The binder covers a largely helical surface of a stress-response A/B barrel domain-containing protein, along with nearby loops and part of the adjoining sheet. The patch mixes exposed hydrophobic side chains with charged and polar ones.

The target sequence: MVEHVVLFKWKDDASAEAIEEVGRSIIALKDKVPGIIDLAYGEDFTKTRSQGFTHTLVVRMANKETVAFYDSHPEHVKVVTQIRLILDKILAMDIETPRHLPN

The starting antibody Fv: VH: QVQLVQSGAEVKKPGASVKVSCKASGYTFTKNIMHWVRQAPGQGLEWMGYIHPTDGATKYAQNFQDRVTMTRDTSISTAYMELSRLRSDDTAVYYCARTNGKDGSPAMDYWGQGTTVTVSS VL: DIVMSQSPSSLSASVGDRVTITCKSSQSDPLYDYYSDKLAWYQQKPGKSPKLLIYWISKRESGVPDRFSGSGSGTDFTLTISSLQPEDFATYYCQQGFLPYTFGQGTKLEIK

Predicted complex (target, then binder):
């Protein structure tokens, strides 16, 4: 099981409408890219510990190979093109987790 | 062992189409993206596009967008590239190449032997 | 499109020499920088298909001799051959990993 975690900071001059449209496009990936088990995207609500990042994406996938297919999938590339227009900073980590669930 | 075997050389007239095949063996065909890259005589490598084999989704380089069609048949582990409205400057060797799917790199770890397409009047 | 400029375009060297080939990107922005670590290097001999040497900037493909090494970051990347062998005379290409997966124009390495 892999968790693909991405943090975004948008340009200061990006409109609220542009930020929301990119968010809708990110969320829609769940239904457009095969191999996404689960996807969550949203704005940071605590704000004081984020080092200037404002939004987070978490994508759950079965394995490392699926991350490569996700990254290169043409529907994902369309969203990356939208992100590029308004992006200031990006930070990402990929972790491999066993299927251990809390009680 | 991974092998990509391409169809044979083609000679075409301007305005025709060509369809090149690439049969994969030695791996699970749907686990690796298939690229097409061409090389004109004495020139460098030019990326044409790829096909995502799981669902058939494609991405084409801008200058081929309206002339190229990439498809695959998963039942015979074969990818295809069709280029239409051929011009003399489409004369090149056409390669299929797969990505290394296990570490997330778009690098092309195995290549077909190449298919020479000659476009001449 | 991102242009990858290789330098030099051609190079003459002797067996045993240390050879350095550079590859430079035309662009830098946050997404290009994010994908820049996908940089790869290929070797091609006349009449043959390209062969992957290096991916992820510095990782050697299986079976590639350790005299080949890659380095770099951002827009500037280097392929080094530490002790040139007779079989290394070929054309070398870099490839950037941000769409559209463009190649450098090539560096022809010839025997002196």
């Amino acid at each position: 099981m892999v968790e693909h975690v991405v943090l975004f900071k948008w340009k200061d001059d990006a409109s609220a409408e542009a930020i929301e449209e990119v968010g809708r496009s990110i969320i829609a990936l769940k239904d457009k890219v095969p191999g996404i088990i689960d996807l969550a995207y949203g704005e940071d609500f605590t704000k004081t510990r984020s080092q200037g990042f404002t939004h987070t994406l978490v994508v759950r996938m079965a394995n490392k190979e699926t991350v490569a297919f996700y990254d290169s999938h043409p529907e994902h590339v369309k969203v990356v093109t939208q992100i590029r227009l308004i992006l200031d900073k990006i930070l990402a980590m990929d972790i491999e987790t066993p299927r251990h669930l809390p009680n | 062992q991974v092998q990509l075997v391409q169809s044979g050389a083609e000679v075409k007239k301007p305005g025709a189409s060509v369809k090149v095949s690439c049969k994969a063996s030695g791996y699970t065909f749907t686990k690796n993206i298939m690229h097409w890259v061409r090389q004109a005589p004495g020139q460098g490598l030019e990326w044409m596009g790829y096909i995502h084999p799981t669902d058939g989704a494609t991405k084409y380089a801008q200058n081929f967008q309206d002339r190229v069609t990439m498809t695959r048949d998963t039942s015979i582990s074969t990818a295809y590239m069709e280029l239409s409205r051929l011009r003399s400057d489409d004369t090149a060797v056409y390669y299929c190449a797969r990505t290394n799917g296990k570490d997330g790199s778009p690098a092309m770890d195995y290549w077909g032997q190449g298919t020479t397409v000659t476009v001449s009047s | 499109d991102i242009v990858m400029s290789q330098s030099p375009s051609s190079l003459s060297a002797s067996v045993g020499d240390r050879v350095t080939i550079t590859c430079k990107s035309s662009q830098s922005d946050p997404l290009y920088d994010y994908y820049s670590d996908k940089l790869a290097w290929y070797q091609q001999k006349p009449g043959k298909s390209p062969k992957l040497l290096i991916y992820w900037i510095s990782k050697r493909e299986s079976g590639v001799p350790d005299r080949f090494s890659g380095s770099g970051s951002g827009t500037d990347f280097t392929l080094t051959i530490s002790s040139l062998q007779p079989e290394d005379f070929a054309t070398y290409y870099c490839q950037q990993g941000f769409l559209p997966y463009t190649f450098g124009q090539g560096t022809k390495l010839e025997i002196k």

All structures and outcomes here are computed, so statements about binding describe a modelled interface that no experiment has checked. Numbering runs sequentially along each chain. Binder residues carry VH or VL, and unprefixed residues belong to the target.

At the start, CDR-H2 sits against Phe69, Ser72, His73 and Pro74. CDR-L3 meets Val77, Val80 and Arg84, while CDR-L1 reaches from Asp71 across Arg84 to Ile90 and Ala92. Each trial is compared with the parent, meaning the best design so far.

Trial 1, VL Tyr35Met, is predicted to weaken binding. The CDR-L1 tyrosine rests against Asp71 and hydrogen bonds to it. Methionine has no hydroxyl to offer that carboxylate and finds no lasting contact, which probably explains the loss. VH Pro53 also loses touch with Phe69.

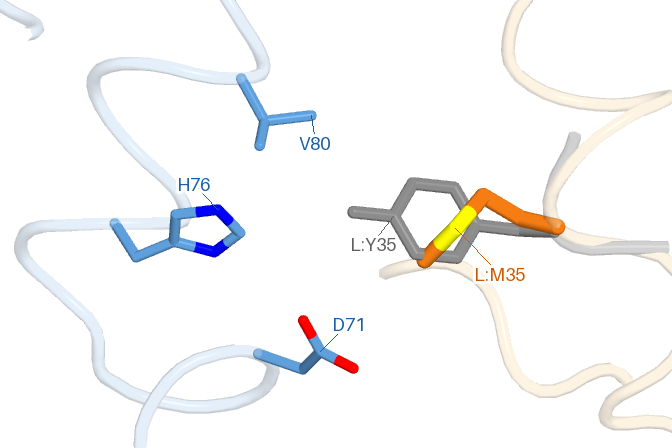
VL Tyr35Met, with the old side chain gray, the new one orange, and target Asp71, His76 and Val80 blue. Throughout, dashed lines are the polar contacts of just the one model drawn; a bond that most other predictions lack is treated as absent in the text.

In trial 2, VH His52Phe leaves predicted binding about the same, so the parent stays. This CDR-H2 position gives up a hydrogen bond to the Phe69 backbone but extends its packing from Phe69 and His73 to Ser72 and Pro74. Elsewhere, VL Tyr101 gains a hydrogen bond to Ser72, while VL Tyr35 loses Asp71 and VH Pro53 loses Phe69. The gains and losses may cancel.

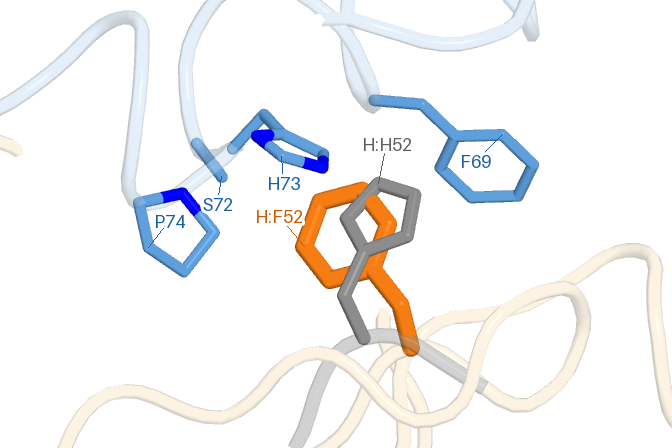
VH His52Phe beside target Phe69, Ser72, His73 and Pro74.

Trial 3, VL Pro30Tyr, comes out behind in the prediction. Proline in CDR-L1 lies against Leu87 and Asp88, whereas tyrosine meets Asp88 and Lys89. Giving up the hydrophobic leucine contact is a plausible cost, as is losing proline's restraint on the loop.

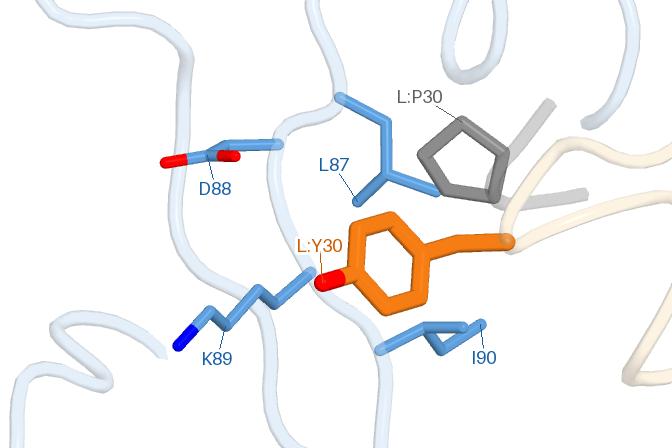
VL Pro30Tyr with target Leu87, Asp88, Lys89 and Ile90.

VH Gly101Glu, trial 4, is computed to be neutral and is not kept. The CDR-H3 glycine only grazes Glu65. Glutamate reaches Phe69, but VH Pro53 loses that same ring, so the swap may simply exchange one contact for another.

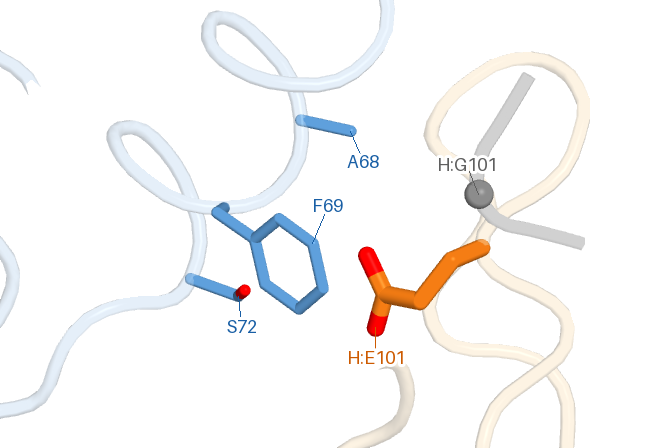
VH Gly101Glu near target Ala68, Phe69 and Ser72.

Trial 5, VL Tyr101His, finishes level with the parent in the prediction and is set aside. The CDR-L3 tyrosine only brushes Ser72, and histidine has no consistent partner, so there seems little to lose. The hydrogen bond from VL Gln27 to Arg84 also disappears without evident cost.

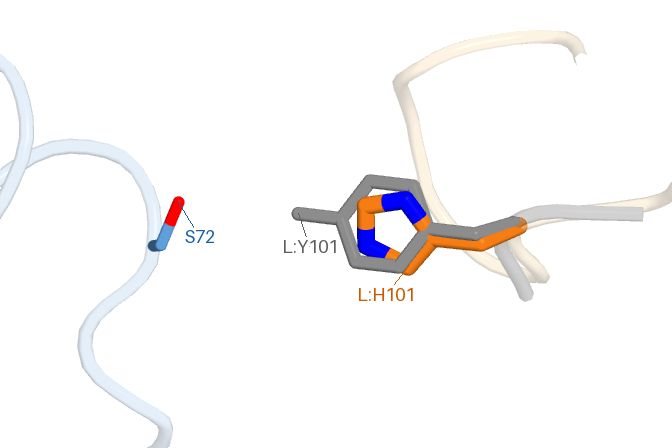
VL Tyr101His next to target Ser72.

Trial 6, VL Leu31Tyr, gives a far poorer predicted binder. This CDR-L1 leucine nestles among Val80, Ile83, Arg84 and Leu87. With tyrosine, the complex cannot be placed reliably, so there are no new contacts to interpret. A long, flat side chain with a polar tip may not fit this mostly hydrophobic spot.

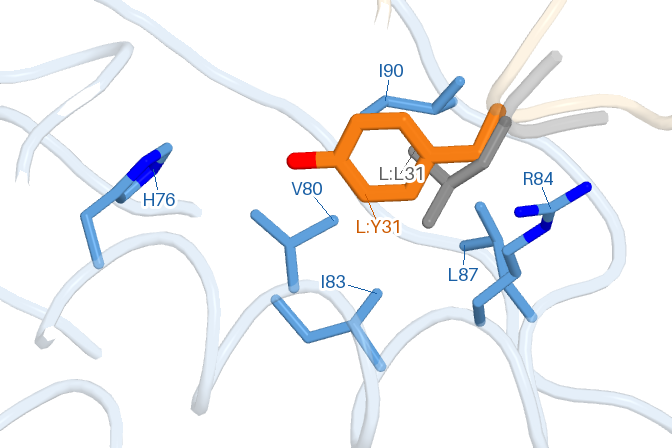
VL Leu31Tyr among target Val80, Ile83, Arg84 and Leu87.

In trial 7, VH Asp55Tyr is computed to be strongly unfavorable. The CDR-H2 aspartate touches Pro34 and hydrogen bonds to His73, both in target loops. The tyrosine variant yields no trustworthy binding geometry, so I can only infer that a short polar group suits this site better than a bulky ring.

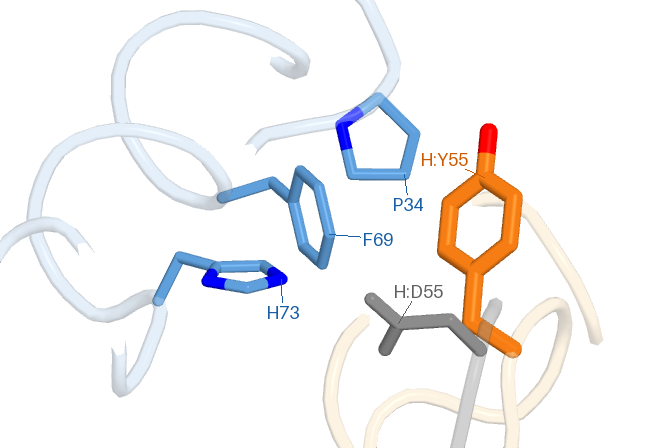
VH Asp55Tyr with target Pro34, Phe69 and His73.

Trial 8, VL Tyr32Ile, is predicted to strengthen binding and becomes the parent. The CDR-L1 tyrosine has no stable contact, but isoleucine settles against Arg84. Arginine has a hydrocarbon stem below its charged tip, which could suit an aliphatic neighbor. The gain comes despite VH Pro53 losing Phe69.

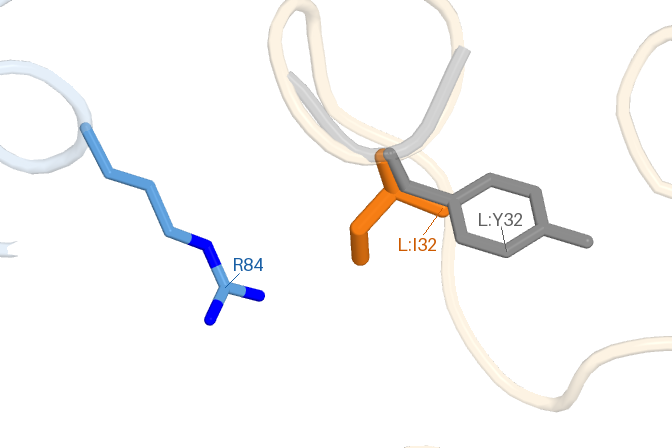
VL Tyr32Ile beside target Arg84.

Trial 9, VL Ile32Phe, falls behind in the prediction, so isoleucine stays. Phenylalanine loses the Arg84 packing, and VL Gln27 loses its hydrogen bond to that arginine. Since tyrosine also fails to engage here, the ring's shape looks a likelier problem than the hydroxyl.

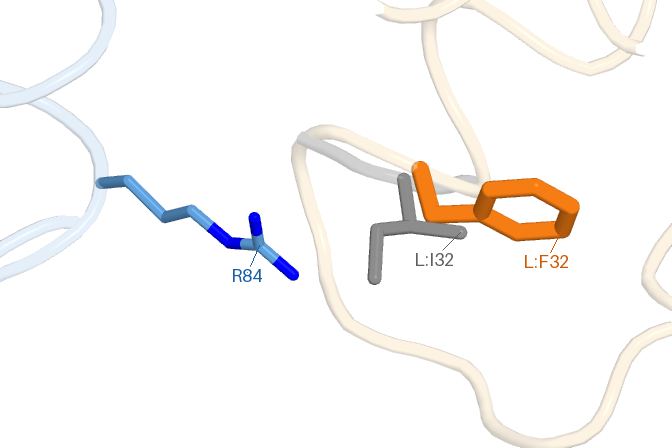
VL Ile32Phe beside target Arg84.

Trial 10 repeats VH His52Phe, which is now computed to be favorable and is carried forward. In this parent, histidine touches Phe69, Ser72 and His73 and hydrogen bonds to Ser72. Phenylalanine trades that bonding for added packing against Pro74, while VH Tyr50 stops packing against Ser72. Unlike in trial 2, the VL Tyr35 contact with Asp71 survives, which may account for the difference. A neutral swap can be worth retesting once the background changes.

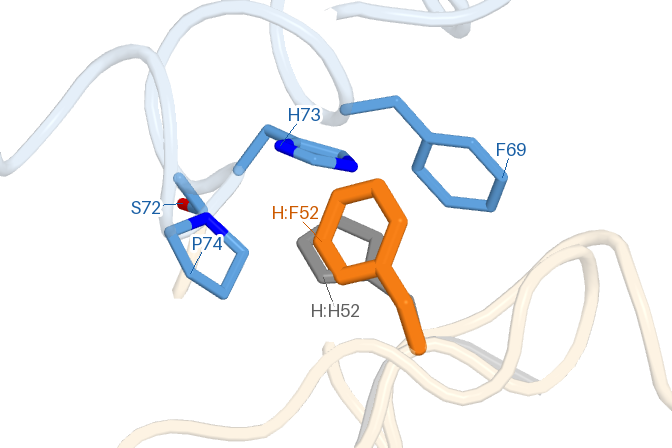
VH His52Phe with target Phe69, Ser72, His73 and Pro74.

VL Tyr35His, trial 11, is predicted to weaken binding sharply. Histidine only skims Asp71, where tyrosine both packs and hydrogen bonds. It can donate a hydrogen bond but is shorter, so together with the methionine result this suggests that the site needs both a donor and tyrosine's reach.

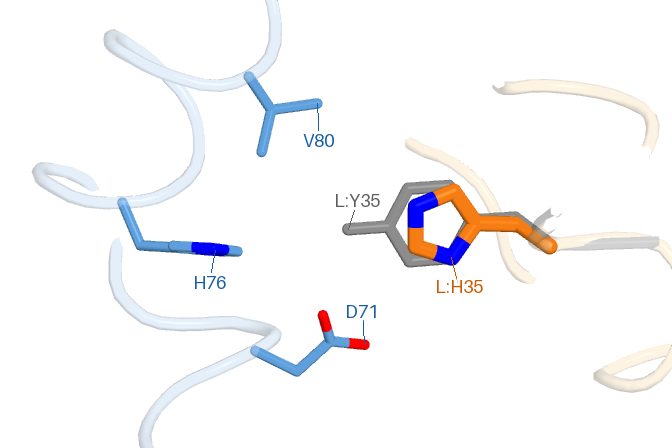
VL Tyr35His near target Asp71, His76 and Val80.

Trial 12, VH Lys31Arg, makes no appreciable predicted difference, and lysine stays. In this parent, the CDR-H1 lysine has only glancing contact with Phe69. Arginine keeps the charge and brushes Glu65 as well, but forms no salt bridge.

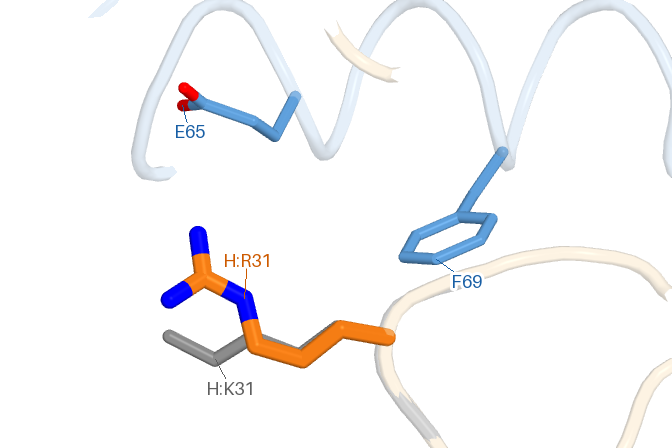
VH Lys31Arg with target Glu65 and Phe69.

Trial 13, VL Tyr34His, is a poorer predicted binder. Either ring at this CDR-L1 position lies against the strand residues Ile90 and Ala92, so the direct partners do not explain the result. The smaller, more polar histidine may cover them less well. VL Leu31 also loses Ile83, while VH Tyr50 regains its packing against Ser72.

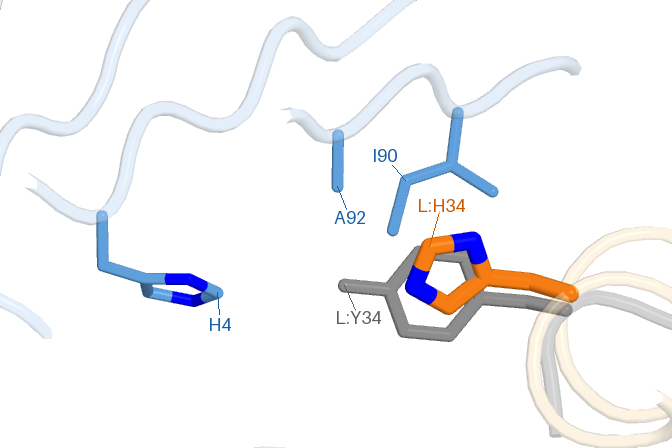
VL Tyr34His against target His4, Ile90 and Ala92.

In trial 14, VL Ile32Trp + VL Leu99Met comes out far behind in the prediction. Methionine in CDR-L3 keeps leucine's contact with Val77, but tryptophan fails to hold Arg84. Nearby, VL Asp29 stops packing against Arg84, and VL Leu31 loses Val80 and Ile83. Disruption by tryptophan would fit the other aromatics tried at VL 32, although neither swap is tested alone.

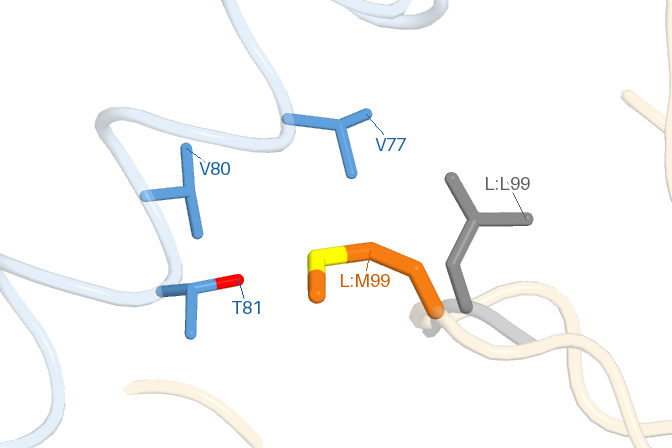
VL Leu99Met with target Val77, Val80 and Thr81.

Trial 15, VL Leu31Ile, is a better predicted binder and takes over as parent. Isoleucine keeps Val80, Arg84 and Leu87 but drops Ile83, so the contacts alone do not account for the gain. It remains compact and aliphatic, unlike tyrosine, and branching nearer the backbone may suit the loop.

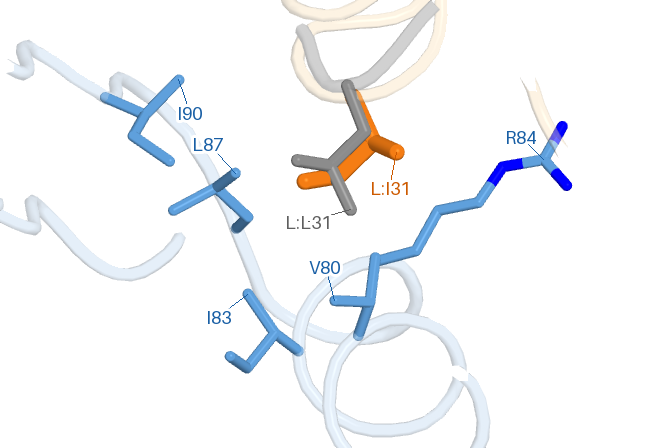
VL Leu31Ile among target Val80, Ile83, Arg84 and Leu87.

With VL Lys59Thr, trial 16, predicted binding is essentially unchanged and the parent stands. Neither side chain at this CDR-L2 position keeps contact with the target, which fits a neutral result.

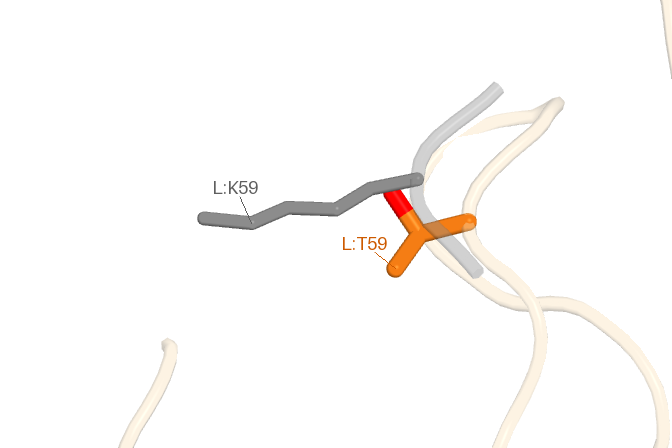
VL Lys59Thr, with no target residue close enough to draw.

Trial 17, VL Asp33Leu + VL Leu99Pro, comes out ahead in the prediction, and both swaps are kept. Neither residue at VL 33 in CDR-L1 holds the target, and proline retains the Val77 contact. The differences appear elsewhere: VH Lys31 gains a salt bridge to Glu65, VH Lys59 and VL Phe98 gain Val77, and VL Phe98 leaves Arg84. Proline's rigidity or the removal of a negative charge might adjust how the Fv sits, but the credit cannot be assigned to either swap.

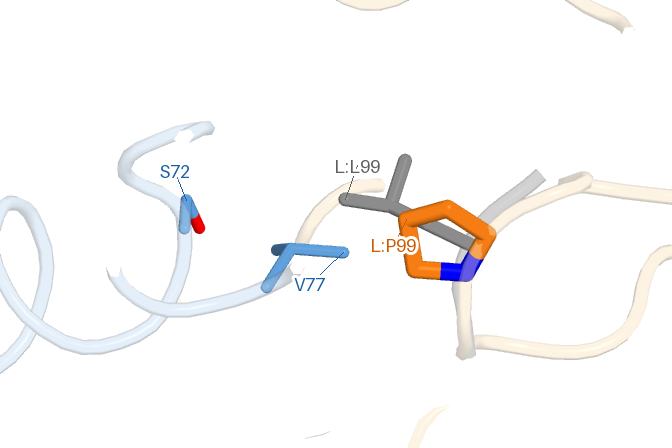
VL Leu99Pro near target Ser72 and Val77.

The best design overall is VH His52Phe + VL Leu31Ile + VL Tyr32Ile + VL Asp33Leu + VL Leu99Pro. It has a confidently modelled interface and is a far better predicted binder than the starting Fv.

Its sequence: VH: QVQLVQSGAEVKKPGASVKVSCKASGYTFTKNIMHWVRQAPGQGLEWMGYIFPTDGATKYAQNFQDRVTMTRDTSISTAYMELSRLRSDDTAVYYCARTNGKDGSPAMDYWGQGTTVTVSS VL: DIVMSQSPSSLSASVGDRVTITCKSSQSDPIILYYSDKLAWYQQKPGKSPKLLIYWISKRESGVPDRFSGSGSGTDFTLTISSLQPEDFATYYCQQGFPPYTFGQGTKLEIK

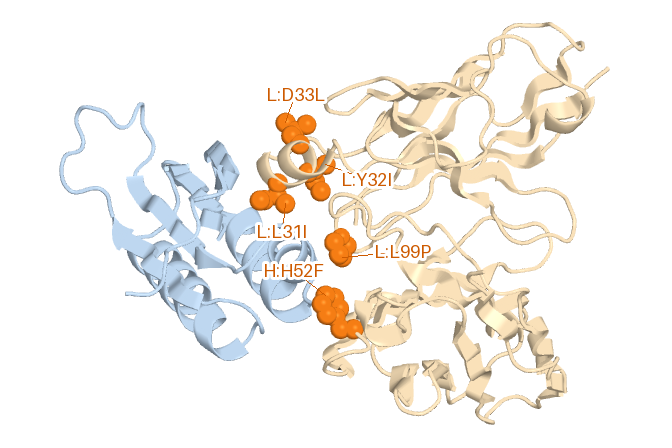
The whole final complex, with the target pale blue, the binder pale orange and side chains that differ from the start as orange spheres.

Against this target, the predictions favor compact aliphatic side chains around Val80, Arg84 and Leu87. Isoleucine fares best of the residues tried at VL 31 and VL 32, with VL Pro30 retained beside them and VL Gln27 and VL Asp29 supplying polar partners for Arg84. They also favor tyrosine at VL 34 to cover Ile90 and Ala92, and at VL 35 to hydrogen bond to Asp71 alongside the salt bridge from VL Lys38.

On the VH side, the preferred arrangement is phenylalanine at VH 52 across Phe69, Ser72, His73 and Pro74, at least with VL Ile32 present, and a short polar VH Asp55 for His73. Val77 is covered by VH Lys59, VL Phe98 and VL Pro99, with that proline supported only in combination with VL Leu33. The predictions argue against aromatic rings at VL 30 to 32, tyrosine at VH 55, and smaller replacements for VL Tyr34 or VL Tyr35.